# A nanobody against Helicobacter MinC

The target is Helicobacter MinC, a septum site-determining protein that helps bacteria position their division site. The modelled binding site lies near the end of its chain and combines a short stretch of helix, strands and neighbouring loops.

Target sequence: MKMRQKQQKMFIFEDGTEQEYETFIQSNTALLESGLICFQTEISQELEQKLRNLSLSFLVQNVGFMQPTIDSTLDSAKSTIESNAPKDEIFYKVRSGEEIESKGNVIVVGDIASGANIKSNHNIIIFGDCYGVIESGGEFVILKQLKSGHISFGGEVLPKEVLAKININSCLKIIVKKGDNILIKEII

The binder is a nanobody (VHH) of 123 residues, whose binding loops are called CDR1, CDR2 and CDR3.

Starting sequence: QVQLVETGGGLVQAGGSLRLSCAASGSTISRYFMGWFRQAPGKEREFVATITSSDGYTYYADSVKGRFTISRDNGKNMVYLQMHSLKPEDTAIYYCAAQEWWGLEPGYEVDYWGQGTQVTVSS

This is the structural model for those sequences.
């Protein structure tokens, strides 16, 4: 048996057009293979398929809880349709005793200290070490390990058996709920 | 689209050893949790072992811990089950499994099953 510990890089695409994203991706495929691509907005099925054809790992911010309203019937209108979805929040770390409550997605790039509490109505994505308590009302949670031993997801506190599977290694994992089942996928 | 073929089964005396192989074709197995399940006559298929896709961490049923070792070789698209200290209770058809999503219920979310290989342990 051979075992390795592996860290994942994240490549955040923001403030650009889909054509700009596609151009960068085509020019930098080898770099992007080393990590996880994160888009801040919906992407087309064409771009999604291209990413899959290149075997690139990606996620799209789940806009099911953020619903940009686009009125395509206004042919001559130049108005930008403003989203009424909750604003996503990015934290570079969360300190002990901090309590975060957000109506949007929460992305924590760094570590979450013991005694911290993170609650979101949407998804929670954690790239650092998590010693804090997590409560997500979203469709998925992304994290490596949950060292606090307490996570609520989809209105349920996750049982110890699920936590043991989450904590099996330090690989970045996506956790989803399908019916009453909790499913875990490694992000490579 | 992934096809799994098990080999290495056979008849062995109690206390003996066997090594099962699972050859995958059609697609690489590198992104899958790979596992072994077994089904004894008249019993439900049961979990034996899983190996993670990224780092090769392993997880075993209590009944086989310390006796069985799962491993994988992604370069050869192979999964193995090394079995030691075999008991008559280990007699079963052994199935290789591939799954992208690892769930609580063993076998519930398996994407691809092999055809099985018979292991028979005589007393």
């Amino acid at each position: 048996m051979k075992m390795r510990q592996k860290q994942q890089k994240m490549f955040i695409f923001e403030d650009g057009t889909e054509q700009e994203y596609e151009t960068f991706i085509q020019s930098n495929t080898a770099l992007l293979e080393s990590g996880l691509i994160c888009f801040q907005t919906e992407i087309s099925q064409e771009l999604e398929q291209k990413l899959r054809n290149l075997s690139l790992s990606f996620l799209v911010q789940n806009v099911g809880f953020m619903q940009p309203t686009i009125d395509s019937t206004l042919d001559s209108a130049k108005s930008t349709i403003e989203s009424n979805a909750p604003k996503d929040e990015i934290f570079y770390k969360v300190r002990s005793g901090e309590e975060i409550e957000s109506k949007g997605n929460v992305i924590v790039v760094g570590d979450i200290a013991s005694g911290a509490n993170i609650k979101s109505n949407h998804n929670i994505i954690i790239f650092g070490d998590c010693y804090g308590v997590i409560e997500s009302g979203g469709e998925f949670v992304i994290l490596k390990q949950l060292k606090s031993g307490h996570i609520s997801f989809g209105g349920e506190v996750l049982p110890k058996e699920v936590l043991a599977k989450i904590n099996i290694n330090s690989c970045l994992k996506i956790i989803v709920k399908k019916g009453d089942n909790i499913l875990i996928k490694e992000i490579i | 689209q992934v096809q799994l073929v098990e080999t290495g089964g056979g008849l062995v005396q109690a206390g003996g050893s066997l090594r099962l192989s699972c050859a995958a074709s059609g697609s690489t197995i590198s992104r899958y949790f790979m596992g072994w399940f077994r089904q004894a006559p008249g019993k439900e298929r049961e979990f034996v072992a899983t190996i993670t896709s990224s780092d090769g961490y392993t997880y075993y049923a209590d009944s086989v811990k310390g006796r069985f070792t799962i491993s994988r070789d992604n370069g050869k698209n192979m999964v193995y089950l090394q079995m030691h200290s075999l008991k008559p209770e280990d007699t079963a058809i052994y199935y290789c499994a591939a799954q992208e999503w690892w769930g609580l219920e063993p076998g519930y979310e398996v994407d691809y099953w092999g055809q099985g290989t018979q292991v028979t342990v005589s007393s």

Residues are numbered sequentially along each chain, without an antibody numbering scheme. All structures and changes in binding described here are computed, and none is measured. Each round tries one swap on the baseline, meaning the best design so far.

## Around the three binding loops

Round 1. What does aspartate in place of the binder's Glu105 do?

Prediction: The effect is neutral, and the baseline stays. Glu105 in CDR3 only grazes MinC's Asn181, and the shorter aspartate keeps the negative charge but has no lasting contact. There seems to be little here to lose.

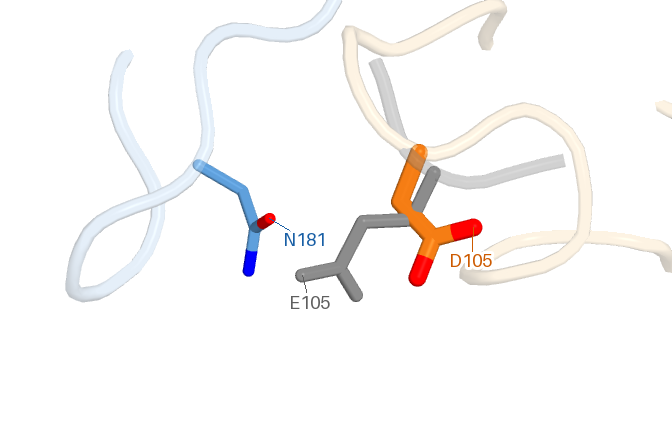
Aspartate in place of Glu105, with the old side chain in gray, the new one in orange and MinC's Asn181 in blue. The close-ups each come from a single predicted structure, whose polar contacts are dashed; the text goes by what most predictions agree on, which may be fewer bonds.

Round 2. How does tyrosine in place of Ser54, in CDR2, fare?

Prediction: Modelled binding is about the same, so serine stays. Serine lies against MinC's Cys171 and Ile188 and hydrogen-bonds to Glu186 through both backbone and side chain. Tyrosine keeps the Cys171 contact and the backbone bond, which suggests that the others are dispensable or compensated.

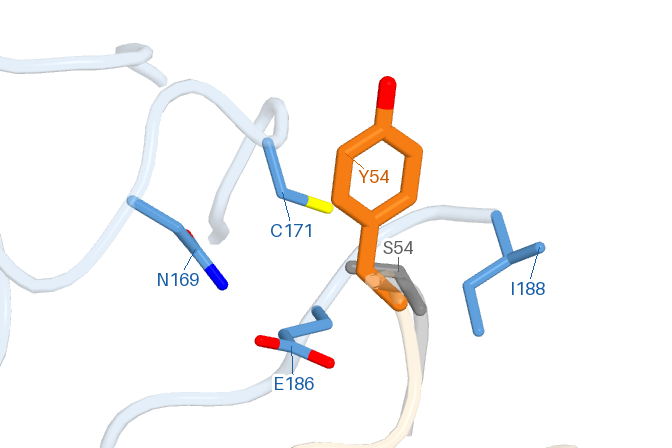
Tyrosine in place of Ser54, with MinC's Asn169, Cys171, Glu186 and Ile188.

Round 3. What follows from asparagine in place of Phe33, in CDR1?

Prediction: The effect is strongly negative, and the swap is dropped. Phenylalanine rests its ring against MinC's Glu186. With the smaller, polar asparagine, the binder cannot be placed reliably, so the new contacts are unknown. The ring may both cover the target surface and support the neighbouring binder loops.

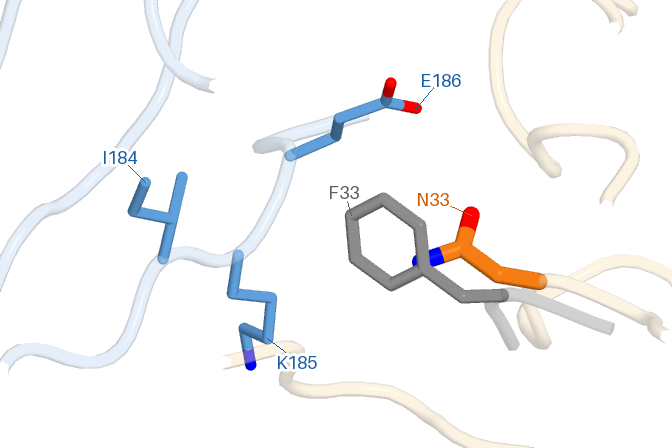
Asparagine in place of Phe33, with MinC's Ile184, Lys185 and Glu186.

Round 4. What happens with alanine in place of Ser30, also in CDR1?

Prediction: Little changes, and the baseline stands. Serine merely brushes MinC's Ile188, while alanine makes no consistent contact. The hydroxyl appears to contribute little at this edge of the interface.

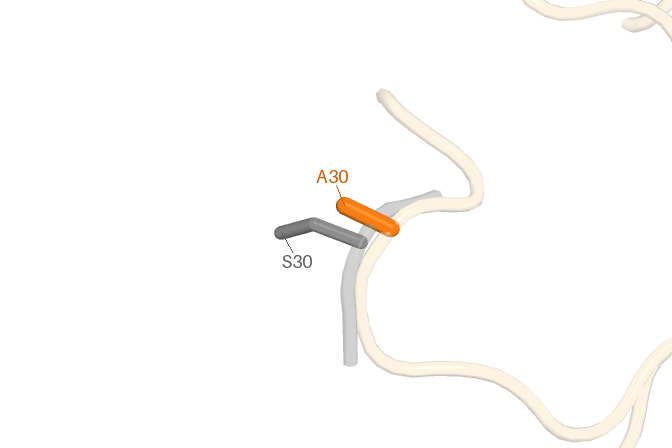
Alanine in place of Ser30, with no MinC residue near enough to be drawn.

Round 5. And isoleucine in place of the same Ser30?

Prediction: The effect is again neutral, so serine remains. Isoleucine offers more hydrophobic surface but still only skims MinC's Ile188. This position probably sits too far out for the added bulk to be buried.

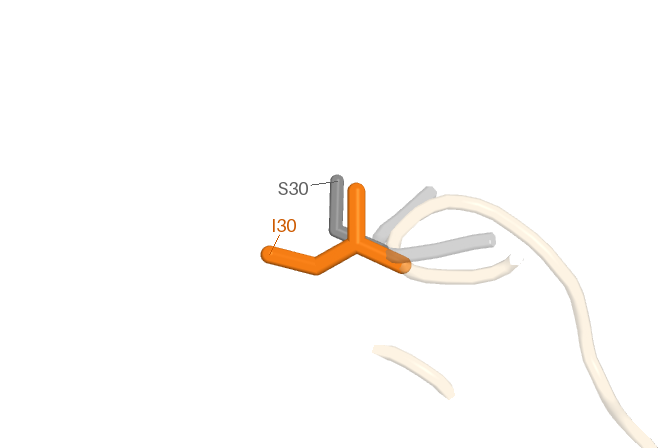
Isoleucine in place of Ser30, with no MinC residue close enough to show.

Round 6. What comes of glutamate in place of Asp55, in CDR2?

Prediction: No real change is expected, and aspartate is kept. It has a glancing contact with MinC's Asn169, whereas glutamate settles on no partner. Extending the same charge by one carbon apparently brings nothing useful within reach.

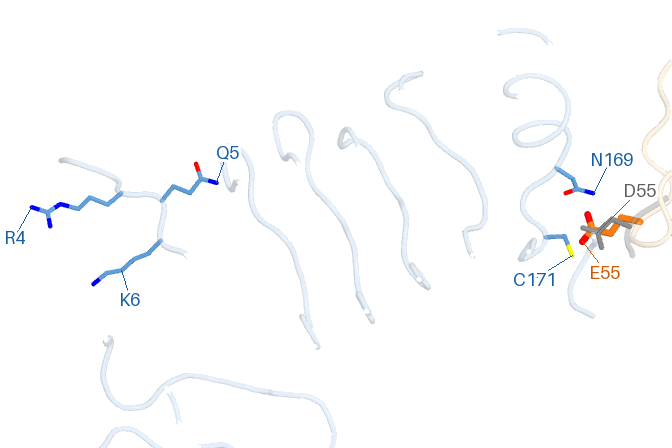
Glutamate in place of Asp55, with MinC's Arg4, Gln5, Lys6, Asn169 and Cys171.

## CDR3 and the target's strands

Round 7. How does the binder respond to methionine in place of its Trp101?

Prediction: The effect is negative, and tryptophan stays. Its broad indole ring lies across MinC's Ile174, Val176, Leu183, Ile184 and Lys185, a largely hydrophobic patch. Methionine retains only Leu183 and Lys185. It is hydrophobic too, but a thin, flexible chain probably cannot cover the surface that a rigid ring does.

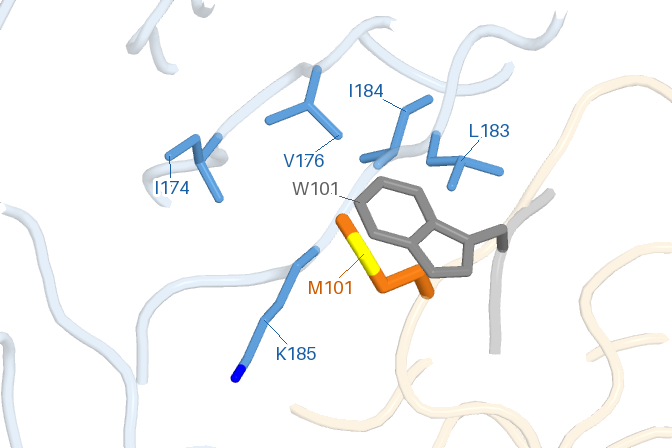
Methionine in place of Trp101, with MinC's Ile174, Val176, Leu183, Ile184 and Lys185.

Round 8. What about tryptophan in place of the binder's Tyr108?

Prediction: The swap comes out level and is not carried forward. Both aromatic side chains lean on MinC's Asn181. The larger ring finds no additional partner, which may be why its size brings no advantage.

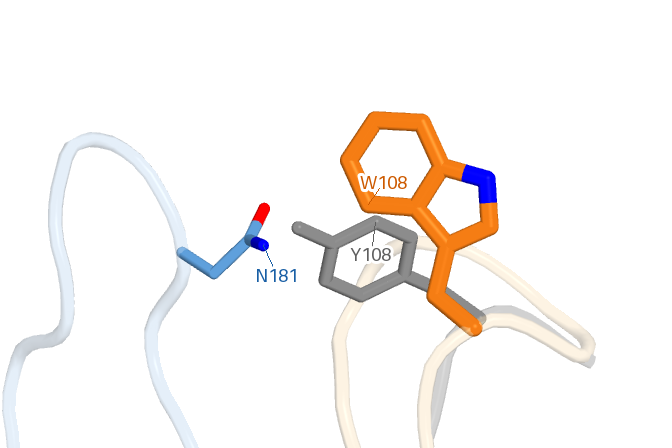
Tryptophan in place of Tyr108, with MinC's Asn181.

## CDR2 near the target's Ile168 and Glu186

Round 9. What does glycine in place of the binder's Thr52 do?

Prediction: Its effect on modelled binding is negative, so threonine is retained. Threonine sits against MinC's Ile168, a suitable neighbour for its methyl group. Glycine loses that contact and only grazes Glu186. Lost packing is a likely cause, and a more flexible loop could add to the cost.

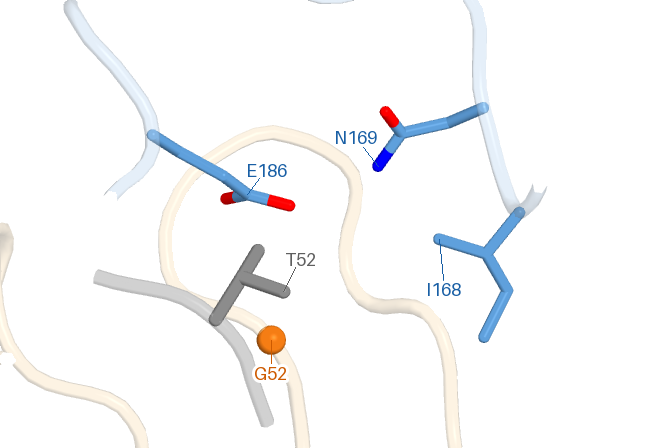
Glycine in place of Thr52, with MinC's Ile168, Asn169 and Glu186.

Round 10. How does aspartate in place of the binder's Ser53 turn out?

Prediction: The result is negative, and the baseline holds. Serine hydrogen-bonds to MinC's Glu186 through both its backbone and its hydroxyl, but aspartate keeps only the backbone bond. The likely problem is that a hydrogen-bond donor gives way to a negative charge beside an acidic target residue.

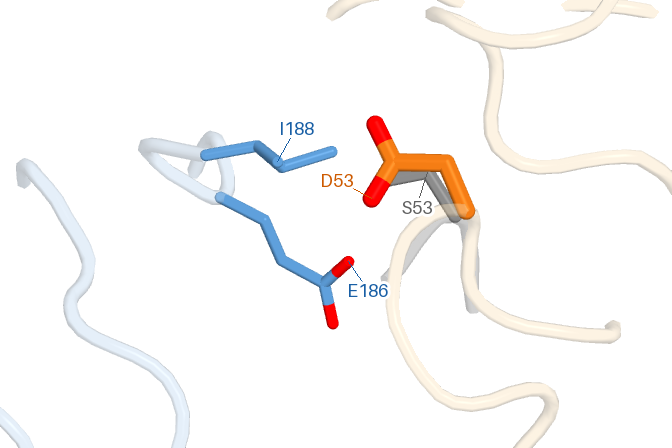
Aspartate in place of Ser53, with MinC's Glu186 and Ile188.

## CDR3 between helix and strand

Round 11. What happens with threonine in place of the binder's Trp102?

Prediction: This swap has a negative effect and is set aside. Tryptophan presses against MinC's Lys165 and Ile168 while its backbone hydrogen-bonds to that of Ile184. Threonine preserves the bond but loses the packing, and the binder's Leu104 also loses contact with MinC's Val162. The large ring therefore seems both to bury nonpolar surface and to help seat the loop.

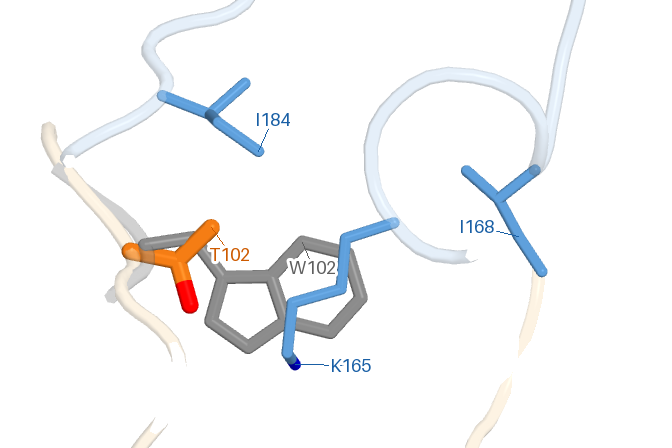
Threonine in place of Trp102, with MinC's Lys165, Ile168 and Ile184.

Round 12. What comes of isoleucine in place of the binder's Leu104?

Prediction: The effect is neutral, so the swap is not adopted. Leucine contacts MinC's Val162. Isoleucine touches Val162 and Ile182, and its backbone hydrogen-bonds to Lys165, Asn181 and the backbone of Ile182. These added contacts do not explain the level result, and they show that a busier interface need not have better predicted binding.

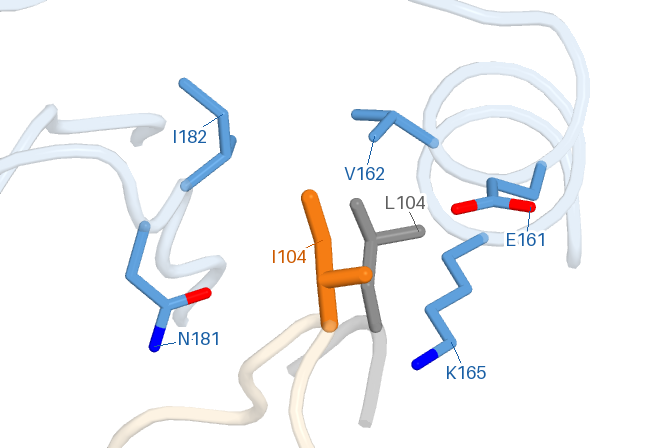
Isoleucine in place of Leu104, with MinC's Glu161, Val162, Lys165, Asn181 and Ile182.

## CDR2 near the target's Cys171 and Ile188

Round 13. How does valine in place of the binder's Ser54 fare?

Prediction: Computed binding hardly moves, and serine stays. Valine keeps the contacts with MinC's Cys171 and Ile188 and the backbone bond to Glu186. Having no hydroxyl, it rests against Glu186 where serine makes a side-chain hydrogen bond, apparently an even trade.

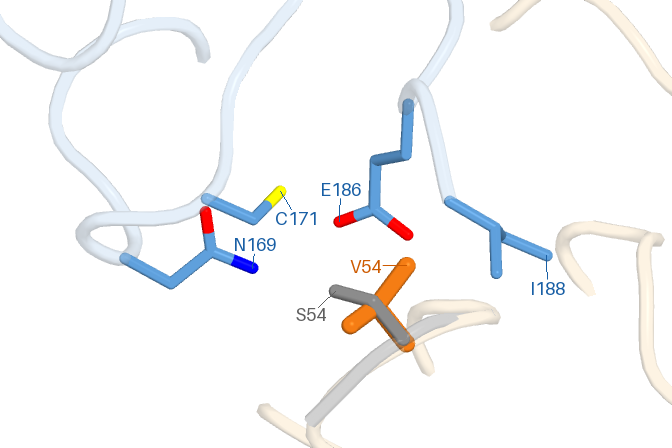
Valine in place of Ser54, with MinC's Asn169, Cys171, Glu186 and Ile188.

Round 14. And glycine in place of that Ser54?

Prediction: This too is neutral, leaving the baseline as it is. Glycine gives up serine's side-chain contacts and keeps only the backbone bond to MinC's Glu186. Serine, tyrosine, valine and glycine all share that bond and fare alike, which suggests that the side chain matters little here.

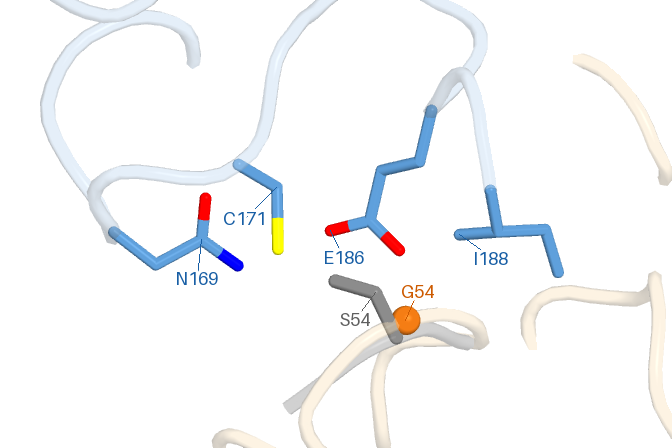
Glycine in place of Ser54, with MinC's Asn169, Cys171, Glu186 and Ile188.

## Along the target's helix

Round 15. What follows from tryptophan in place of Tyr59, in CDR2?

Prediction: The effect is positive, and the design with Trp59 becomes the baseline. Tyrosine only just reaches MinC's Ile168, whereas tryptophan lies against Ala164, Lys165 and Ile168. The alanine methyl, the lysine's carbon chain and the isoleucine offer a nonpolar surface, and covering it with a wider ring plausibly explains the gain.

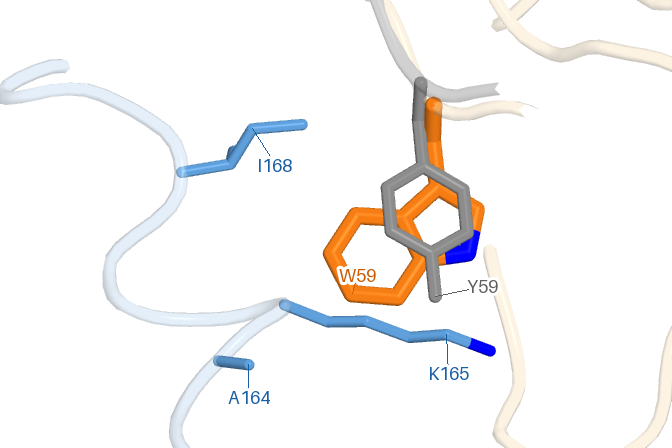
Tryptophan in place of Tyr59, with MinC's Ala164, Lys165 and Ile168.

Round 16. What does histidine in place of Leu104, in CDR3, do?

Prediction: Against the Trp59 baseline the effect is positive, and histidine is carried forward. In this baseline, leucine touches MinC's Glu161 and Val162, and its backbone bonds to Lys165, Asn181 and the backbone of Ile182. Histidine keeps the Val162 contact and the bonds to Lys165 and Ile182, but loses Glu161 and Asn181. The contacts do not explain the gain. One untested possibility is that a polar ring suits the charged surroundings better than leucine or isoleucine does.

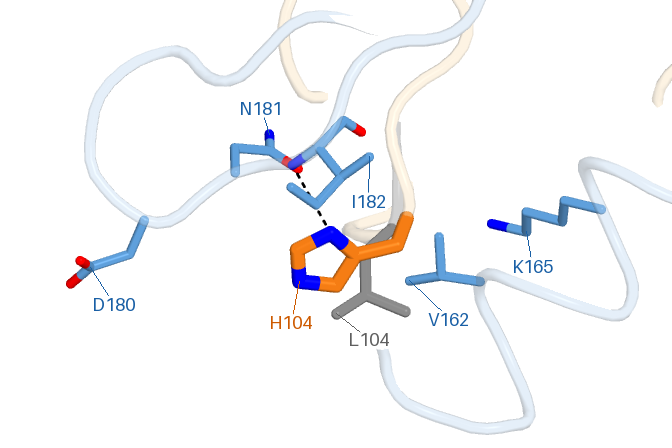
Histidine in place of Leu104, with the old binder laid onto the new pose beside MinC's Val162, Lys165, Asp180, Asn181 and Ile182.

## The whole interface

The best design overall carries tryptophan in place of Tyr59 and histidine in place of Leu104. Relative to the start, their combined predicted effect is strongly positive, although confidence in the modelled interface is only moderate.

Final sequence: QVQLVETGGGLVQAGGSLRLSCAASGSTISRYFMGWFRQAPGKEREFVATITSSDGYTWYADSVKGRFTISRDNGKNMVYLQMHSLKPEDTAIYYCAAQEWWGHEPGYEVDYWGQGTQVTVSS

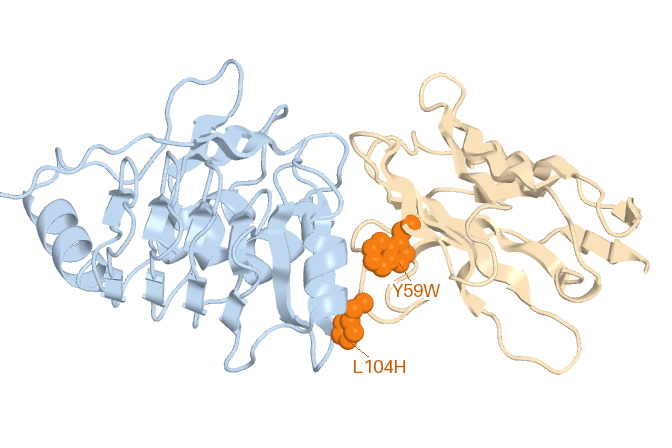
The whole final complex, with MinC in pale blue, the binder in pale orange and its changed side chains, Trp59 and His104, as orange spheres.

## What MinC wants from a binder

The predictions favor broad aromatic side chains where MinC offers nonpolar surface. The binder's Trp101 covers the strand patch around MinC's Ile174, Val176 and Leu183, while Trp102 and Trp59 cover MinC's Lys165 and Ile168. In the final design, the binder's Phe33 rests on MinC's Ile184 and Glu186. With Trp59 present, histidine is preferred to leucine at binder position 104.

In CDR2, the predictions favor threonine at 52 against MinC's Ile168 and a small hydrogen-bond donor at 53 for its Glu186. Backbone bonds from binder positions 102 and 104 tie CDR3 to the target's strand. The binder's Glu100 and Glu109 form modelled salt bridges with MinC's Lys185 and Lys178 respectively, though no round tests their worth.

Binder positions 30, 54, 55, 105 and 108 tolerate the swaps tried without benefiting from them. The predictions argue against trading the rings at 101, 102 and especially 33 for smaller side chains, removing the side chain at 52, or placing an acid at 53 beside MinC's Glu186.